Student: The target is BppB from Borreliaceae: MPINKIKQSNKALHLEIQRWGCYFLCLHYYVSVLKKLEFTIYDINAAYYRFLGFGHIKSNCFILNPCMILNYYGIKSSVRYESFGYFGAVNEFEISEVKIKSVDGSHFIATKEQEILYDSLDLKPRGKVFRVTSKRIFKLI

The starting minibinder is: MKDPESLEGLSPELIEAMERFAKTGSKEAAEEIAKLLKESPSGEAEMKVYRFFEENGRMDEIPRLDSAIYKNE

Here is the predicted structure of the unmutated complex.
Amino acid sequence: MPINKIKQSNKALHLEIQRWGCYFLCLHYYVSVLKKLEFTIYDINAAYYRFLGFGHIKSNCFILNPCMILNYYGIKSSVRYESFGYFGAVNEFEISEVKIKSVDGSHFIATKEQEILYDSLDLKPRGKVFRVTSKRIFKLI
Amino acid sequence: MKDPESLEGLSPELIEAMERFAKTGSKEAAEEIAKLLKESPSGEAEMKVYRFFEENGRMDEIPRLDSAIYKNE
């Protein structure tokens, strides 16, 4: 299954991914694109336990080491914060932090310039109002 | 056994090795689990095994198991 079909509403996902897993899923979206890999729901759930065991995430899917998650799949990178107006260079990709209107907390989506590449919550087709507030820029090494 | 569905579809050999690992924590049992997963790769089986390690308080063994499956070069 292409990762872009995997959404946080899928009840077969681990509960912590359903609740907090947007960044985790964005990372796996980019793995699927860059390495031409497909992930089943079972593969994503196994990855949750894997990276919890490696210490790259907390149990609530808080990402501790995003570059180490990518490195597991053979993708070497560095990551930095950039403003909402920055567009990733040719050797970079973006995970954008968004603020959803009237919702506390952060959500993360995969973007390129102003295009949404992957959104685990399907905000746009659901008619949700949101804005990009910052970006995590991954530079490929 | 915590949940019969959690082990559904796993081979008897794999379940026996998992139960032995749960009782003893032995490196030999963990290596047998890795061997069985490597011989019959399955994302579902891997997920169930890793979940089993986490549920039994052996989460620290997951990196060794993963390396035995994937990084033996």

How does it sit?

Tutor: All structures and outcomes here are computed, not measured. On binder helix 3, Glu44 and Met47 meet target Tyr42, while Tyr50, Arg51 and Glu54 gather around target Tyr49. Helix 4 puts Met59, Ile62 and Pro63 against target Leu52, Tyr49 and Phe54, respectively. Binder Glu46 and Asp66 form salt bridges with target Arg50. This design is our first reference.

Student: Does proline in place of Glu44, with alanine in place of Met47, disrupt association?

Tutor: Yes, association is predicted to suffer. The original residues both touch target Tyr42, and Met47 also reaches target Asn45 and Ala46. The variant has no reliable pose. Alanine may leave a gap, or proline may distort the helix.

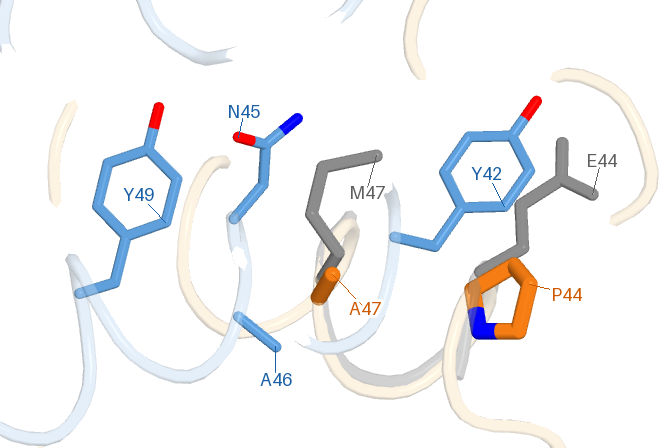
Pro44 and Ala47 overlaid on the reference pose near target Tyr42, Asn45 and Ala46, with old side chains gray, new ones orange and target residues blue. In every panel, a dashed line is a polar contact in that particular model; the description keeps to bonds found in a majority of the models.

Student: True or false: asparagine in place of Gly43, with leucine in place of Glu46, would cost some binding.

Tutor: True, predicted binding is lost. Gly43 grazes target Tyr42 and Asp43, so asparagine might crowd them, and leucine cannot keep the salt bridge to target Arg50. With paired edits and an uncertain pose, neither can take the blame.

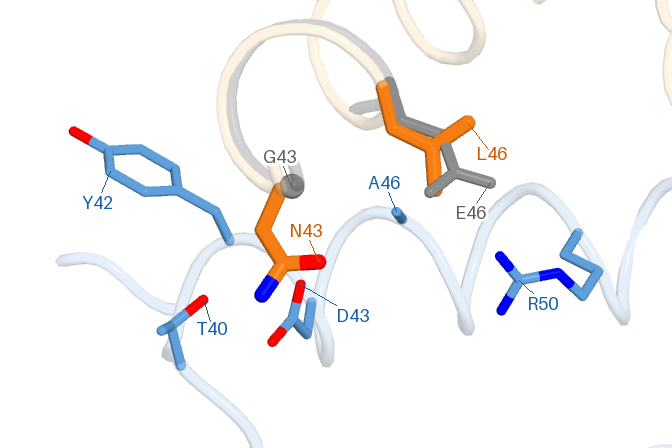
Asn43 and Leu46 overlaid near target Tyr42, Asp43, Ala46 and Arg50.

Student: Does arginine in place of Glu73 make a weaker binder?

Tutor: Yes, it is modelled as weaker. Glu73 ends the binder in a loop with no steady target contact, and the variant cannot be placed reliably, so contacts don't explain this.

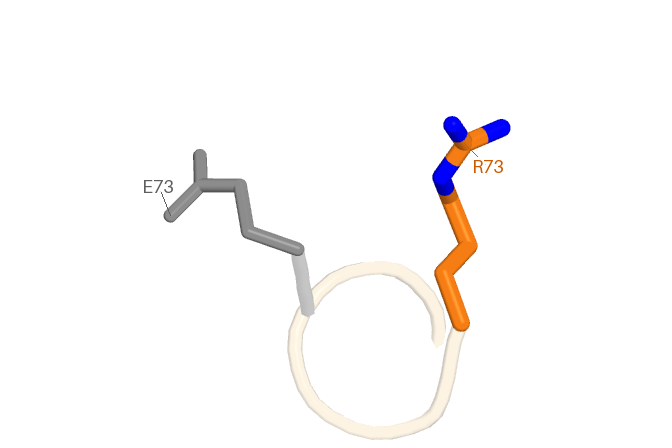
Arg73 overlaid on the reference pose, with no target residue nearby.

Student: Does leucine in place of Glu46, with arginine in place of Glu54, disrupt association?

Tutor: Yes, computed association is disrupted. These glutamates rest against target Ala46 and Tyr49, respectively, and their replacements' contacts are uncertain. Swapping two acids for a neutral residue and a base may suit the area around target Arg50 poorly.

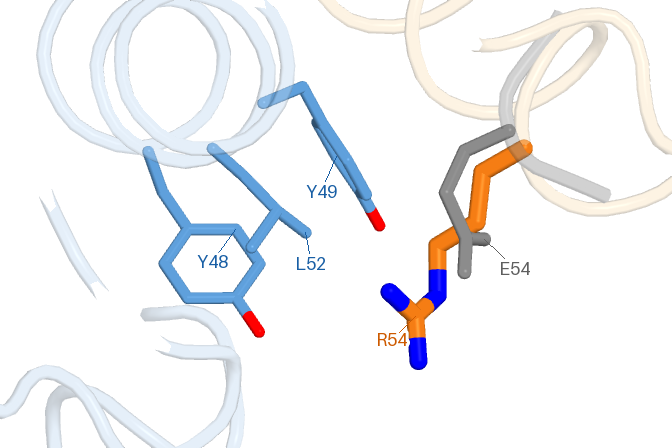
Arg54 overlaid near target Tyr48, Tyr49 and Leu52.

Student: Would aspartate in place of Pro63 cost some binding?

Tutor: Yes, a loss is predicted. Proline lies against target Gly53 and Phe54. No dependable pose emerges with aspartate, whose charge probably fits that nonpolar patch badly.

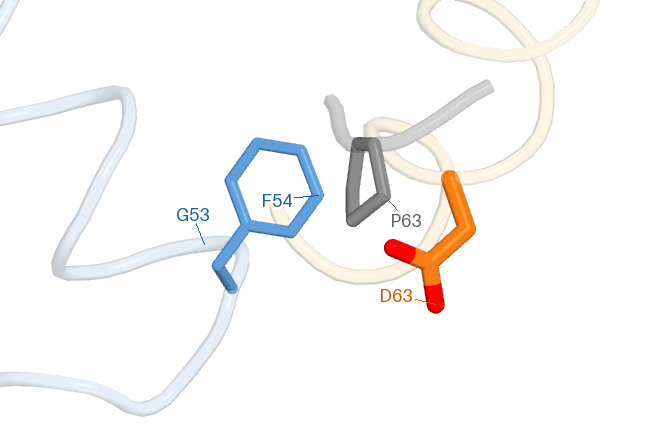
Asp63 overlaid near target Gly53 and Phe54.

Student: True or false: glutamate in place of Asp66 makes a weaker binder.

Tutor: True, it is expected to be weaker. Asp66 pairs with target Arg50, touches target Phe54 and hydrogen-bonds to target Tyr72. Glutamate's placement is unresolved, but it keeps the charge, which suggests that length matters.

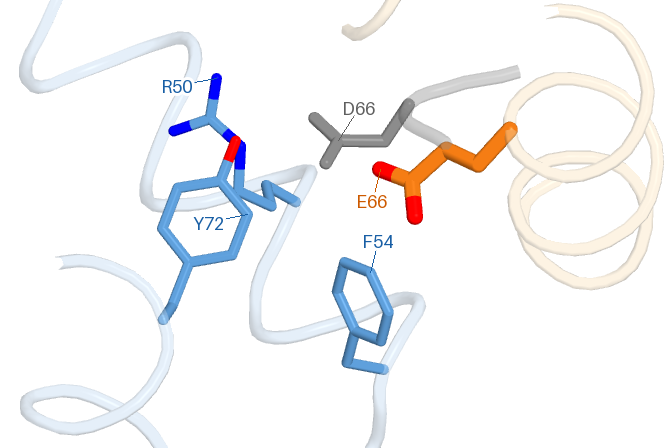
Glu66 overlaid near target Arg50, Phe54 and Tyr72.

Student: Does lysine in place of Ser67 disrupt association?

Tutor: No, predicted association is promoted. Serine on helix 4 has no steady partner, whereas lysine reaches target Phe54, plausibly laying its hydrocarbon stem against the ring. This variant becomes the reference.

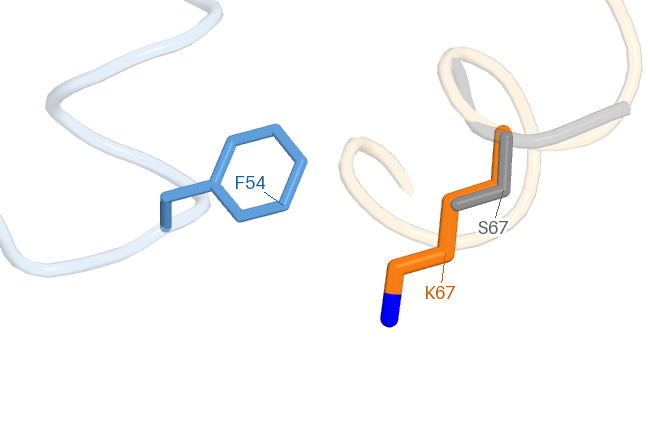
Lysine in place of Ser67, beside target Phe54.

Student: True or false: aspartate in place of Gly9, with proline in place of Gly43, would cost some binding.

Tutor: True, and the predicted loss is large. Gly9 lies in a loop without steady target contact, while Gly43 skims target Tyr42 and Asp43. Proline might strain helix 3, or aspartate upset the loop, but there is no trustworthy pose to judge from.

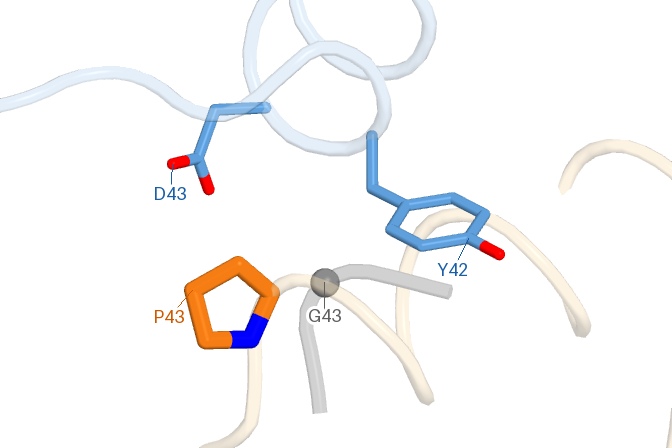
Proline in place of Gly43, with target Tyr42 and Asp43.

Student: Does phenylalanine in place of Glu54, with arginine in place of Glu73, make a weaker binder?

Tutor: No, it is modelled as stronger. The binder's new Phe54 keeps the contact with target Tyr49 and adds target Leu52, both good partners for a nonpolar ring. Position 73 still has no steady contact, and arginine there fared worse alone, so the ring is the likelier cause, though it isn't tested separately. Both edits carry forward.

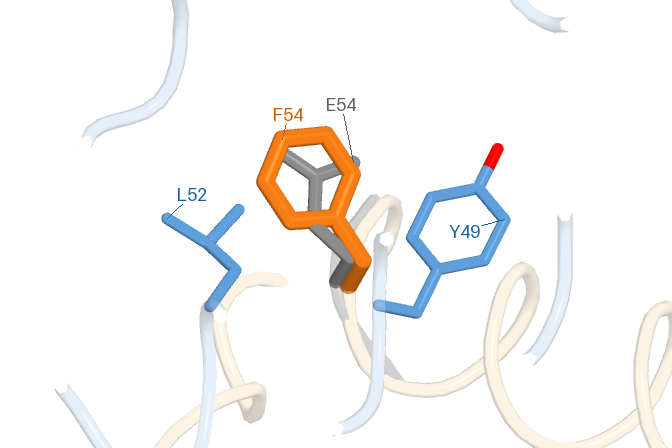
Phenylalanine in place of Glu54, with target Tyr49 and Leu52.

Student: Does valine in place of Met59 disrupt association?

Tutor: No, computed association improves, and valine joins the reference. Both side chains touch target Leu52, so the contacts leave the gain unexplained. Perhaps a compact, less flexible side chain settles more easily.

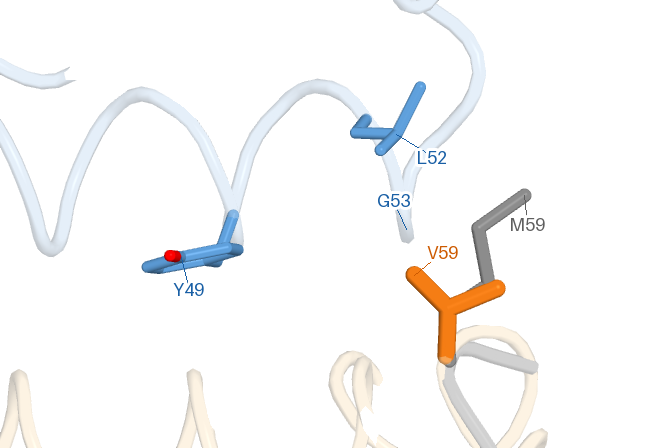
Valine in place of Met59, with target Tyr49, Leu52 and Gly53.

Student: Would lysine in place of binder Phe54, with isoleucine in place of Asp66, cost some binding?

Tutor: Yes, predicted binding falls sharply. Lysine removes the ring lying against target Tyr49 and Leu52, and isoleucine cannot make aspartate's polar bonds to target Arg50 and Tyr72. Either could explain why no convincing pose remains.

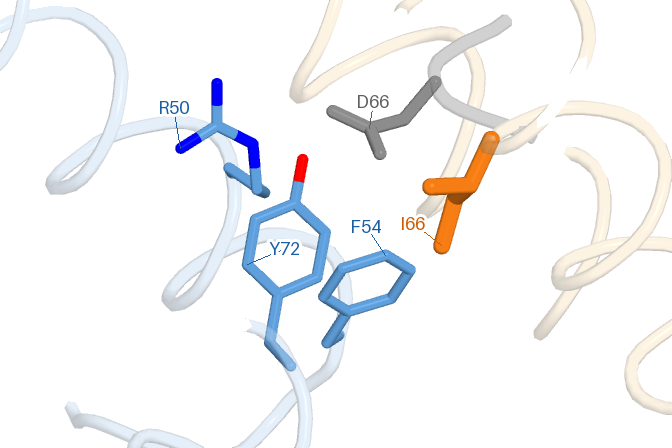
Isoleucine in place of Asp66, with target Arg50, Phe54 and Tyr72.

Student: True or false: tryptophan in place of Arg51, with methionine in place of Pro63, makes a weaker binder.

Tutor: True, it is expected to be far weaker. In the reference, Arg51 leans on target Tyr49, and Pro63 on target Gly53 and Phe54. The new arrangement is uncertain, but either bulkier replacement could hold the helices off the target.

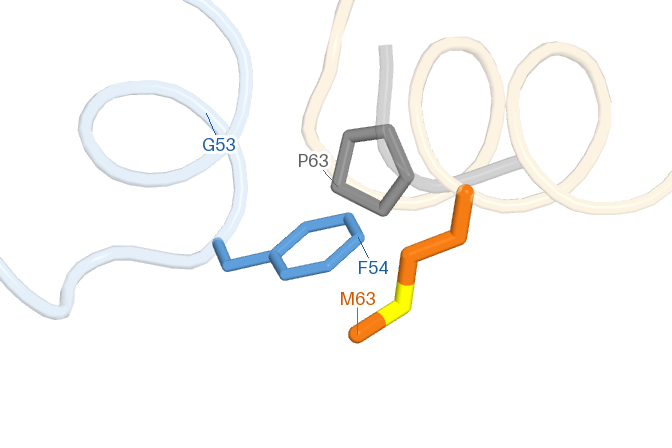
Methionine in place of Pro63, with target Gly53 and Phe54.

Student: Does lysine in place of Tyr70 disrupt association?

Tutor: Yes, modelled association is severely disrupted. The tyrosine, on helix 4, only brushes target Arg50 and Tyr72. Lysine presses against that Tyr72 and hydrogen-bonds to its backbone, but binder Tyr50 loses target Arg50, Val59 loses target Leu52, and Ile62 trades target Tyr49 for Gly53. Binder Arg73 also nears the like-charged target Arg50. A local gain apparently comes with a poorer overall fit.

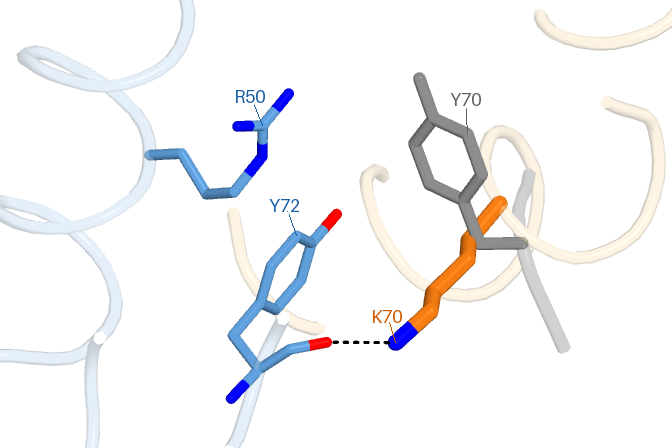
Lysine in place of Tyr70, with target Arg50 and Tyr72.

Student: True or false: valine in place of Arg51, with glutamine in place of Ile62, would cost some binding.

Tutor: True, the computed loss is large. Both original residues touch target Tyr49. The variant's pose is unclear, but shorter valine and polar glutamine may cover that ring poorly.

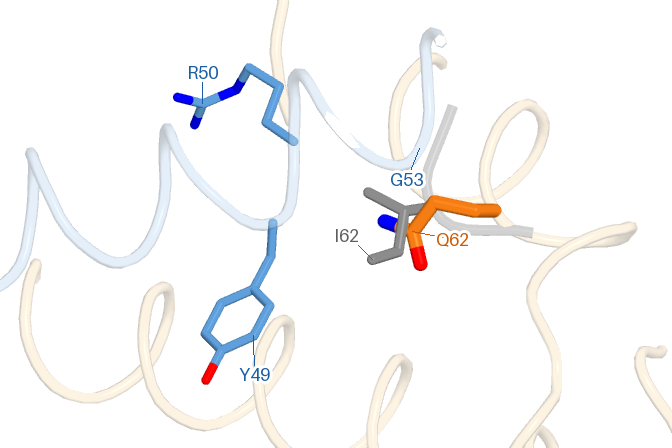
Gln62 overlaid near target Tyr49, Arg50 and Gly53.

Student: Does leucine in place of Glu46, with isoleucine in place of Glu61, make a weaker binder?

Tutor: No, it is predicted to be stronger, and both edits are kept. Position 46 exchanges its salt bridge with target Arg50 for nonpolar contact with target Ala46. Position 61, on helix 4, has no steady target contact either way. Leu46 also appears in two poorer variants, so its value may depend on context, or Ile61 may help indirectly.

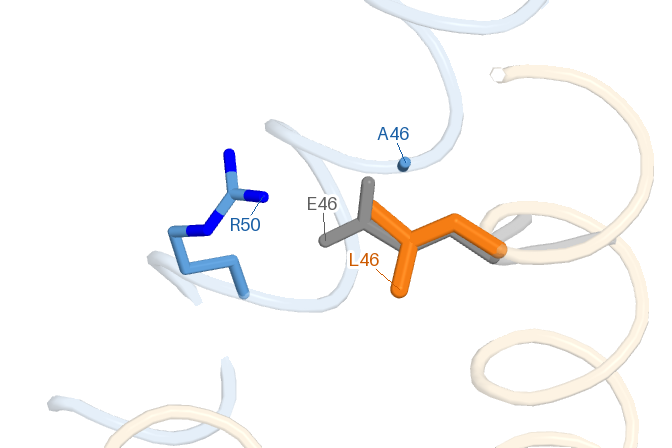
Leucine in place of Glu46, with target Ala46 and Arg50.

Student: Does proline in place of Val59 disrupt association?

Tutor: Yes, predicted association is disrupted, so valine stays. In this reference it lightly touches target Leu52 and Gly53. Proline grazes only the glycine, and binder Leu46 loses target Ala46, suggesting that a constrained backbone shifts the helices.

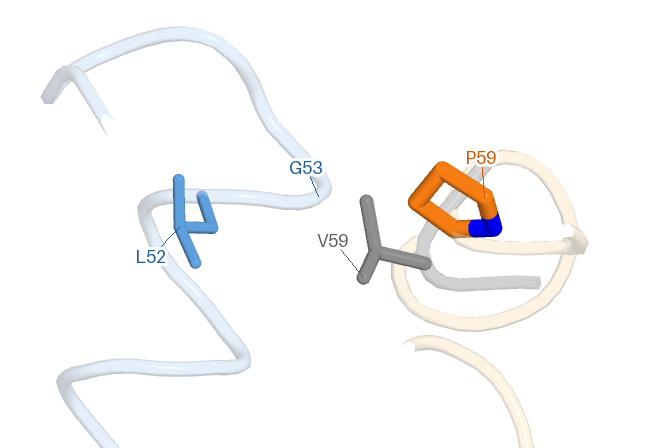
Proline in place of Val59, with target Leu52 and Gly53.

Student: Which design is best overall?

Tutor: The one carrying Leu46, Phe54, Val59, Ile61, Lys67 and Arg73. Its predicted binding is far better than the start's, and its interface is modelled with confidence: MKDPESLEGLSPELIEAMERFAKTGSKEAAEEIAKLLKESPSGEALMKVYRFFFENGRVDIIPRLDKAIYKNR

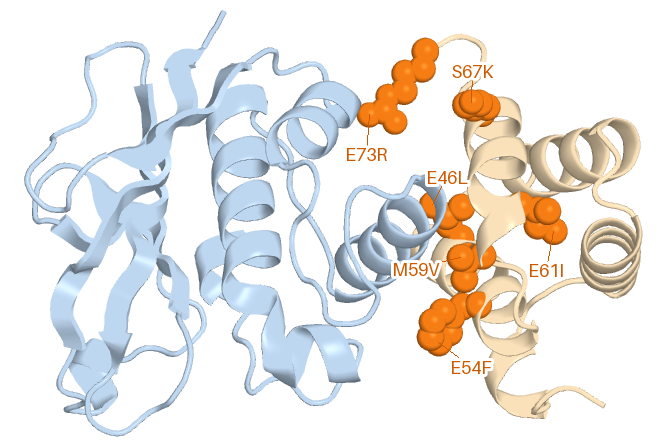
The final complex, with the target pale blue, the binder pale orange and side chains that differ from the start as orange spheres.

Student: What does this target want from a binder?

Tutor: The predictions favor covering target Tyr49 with binder Tyr50, Arg51, Ile62 and an aromatic ring at 54 that also reaches target Leu52. Around target Phe54, they favor compact Pro63, long Lys67 and Asp66, whose short acidic side chain bonds to target Arg50 and Tyr72. Binder Glu44 and Met47 cover target Tyr42, Leu46 meets target Ala46, and valine is preferred at 59.

They argue against aspartate at binder position 63, a longer acid at 66, lysine at 70, proline at 59 and Arg73 on its own. Replacing Gly43 or reducing the cover on target Tyr42 and Tyr49 also looks unfavorable, though that evidence comes only from paired edits.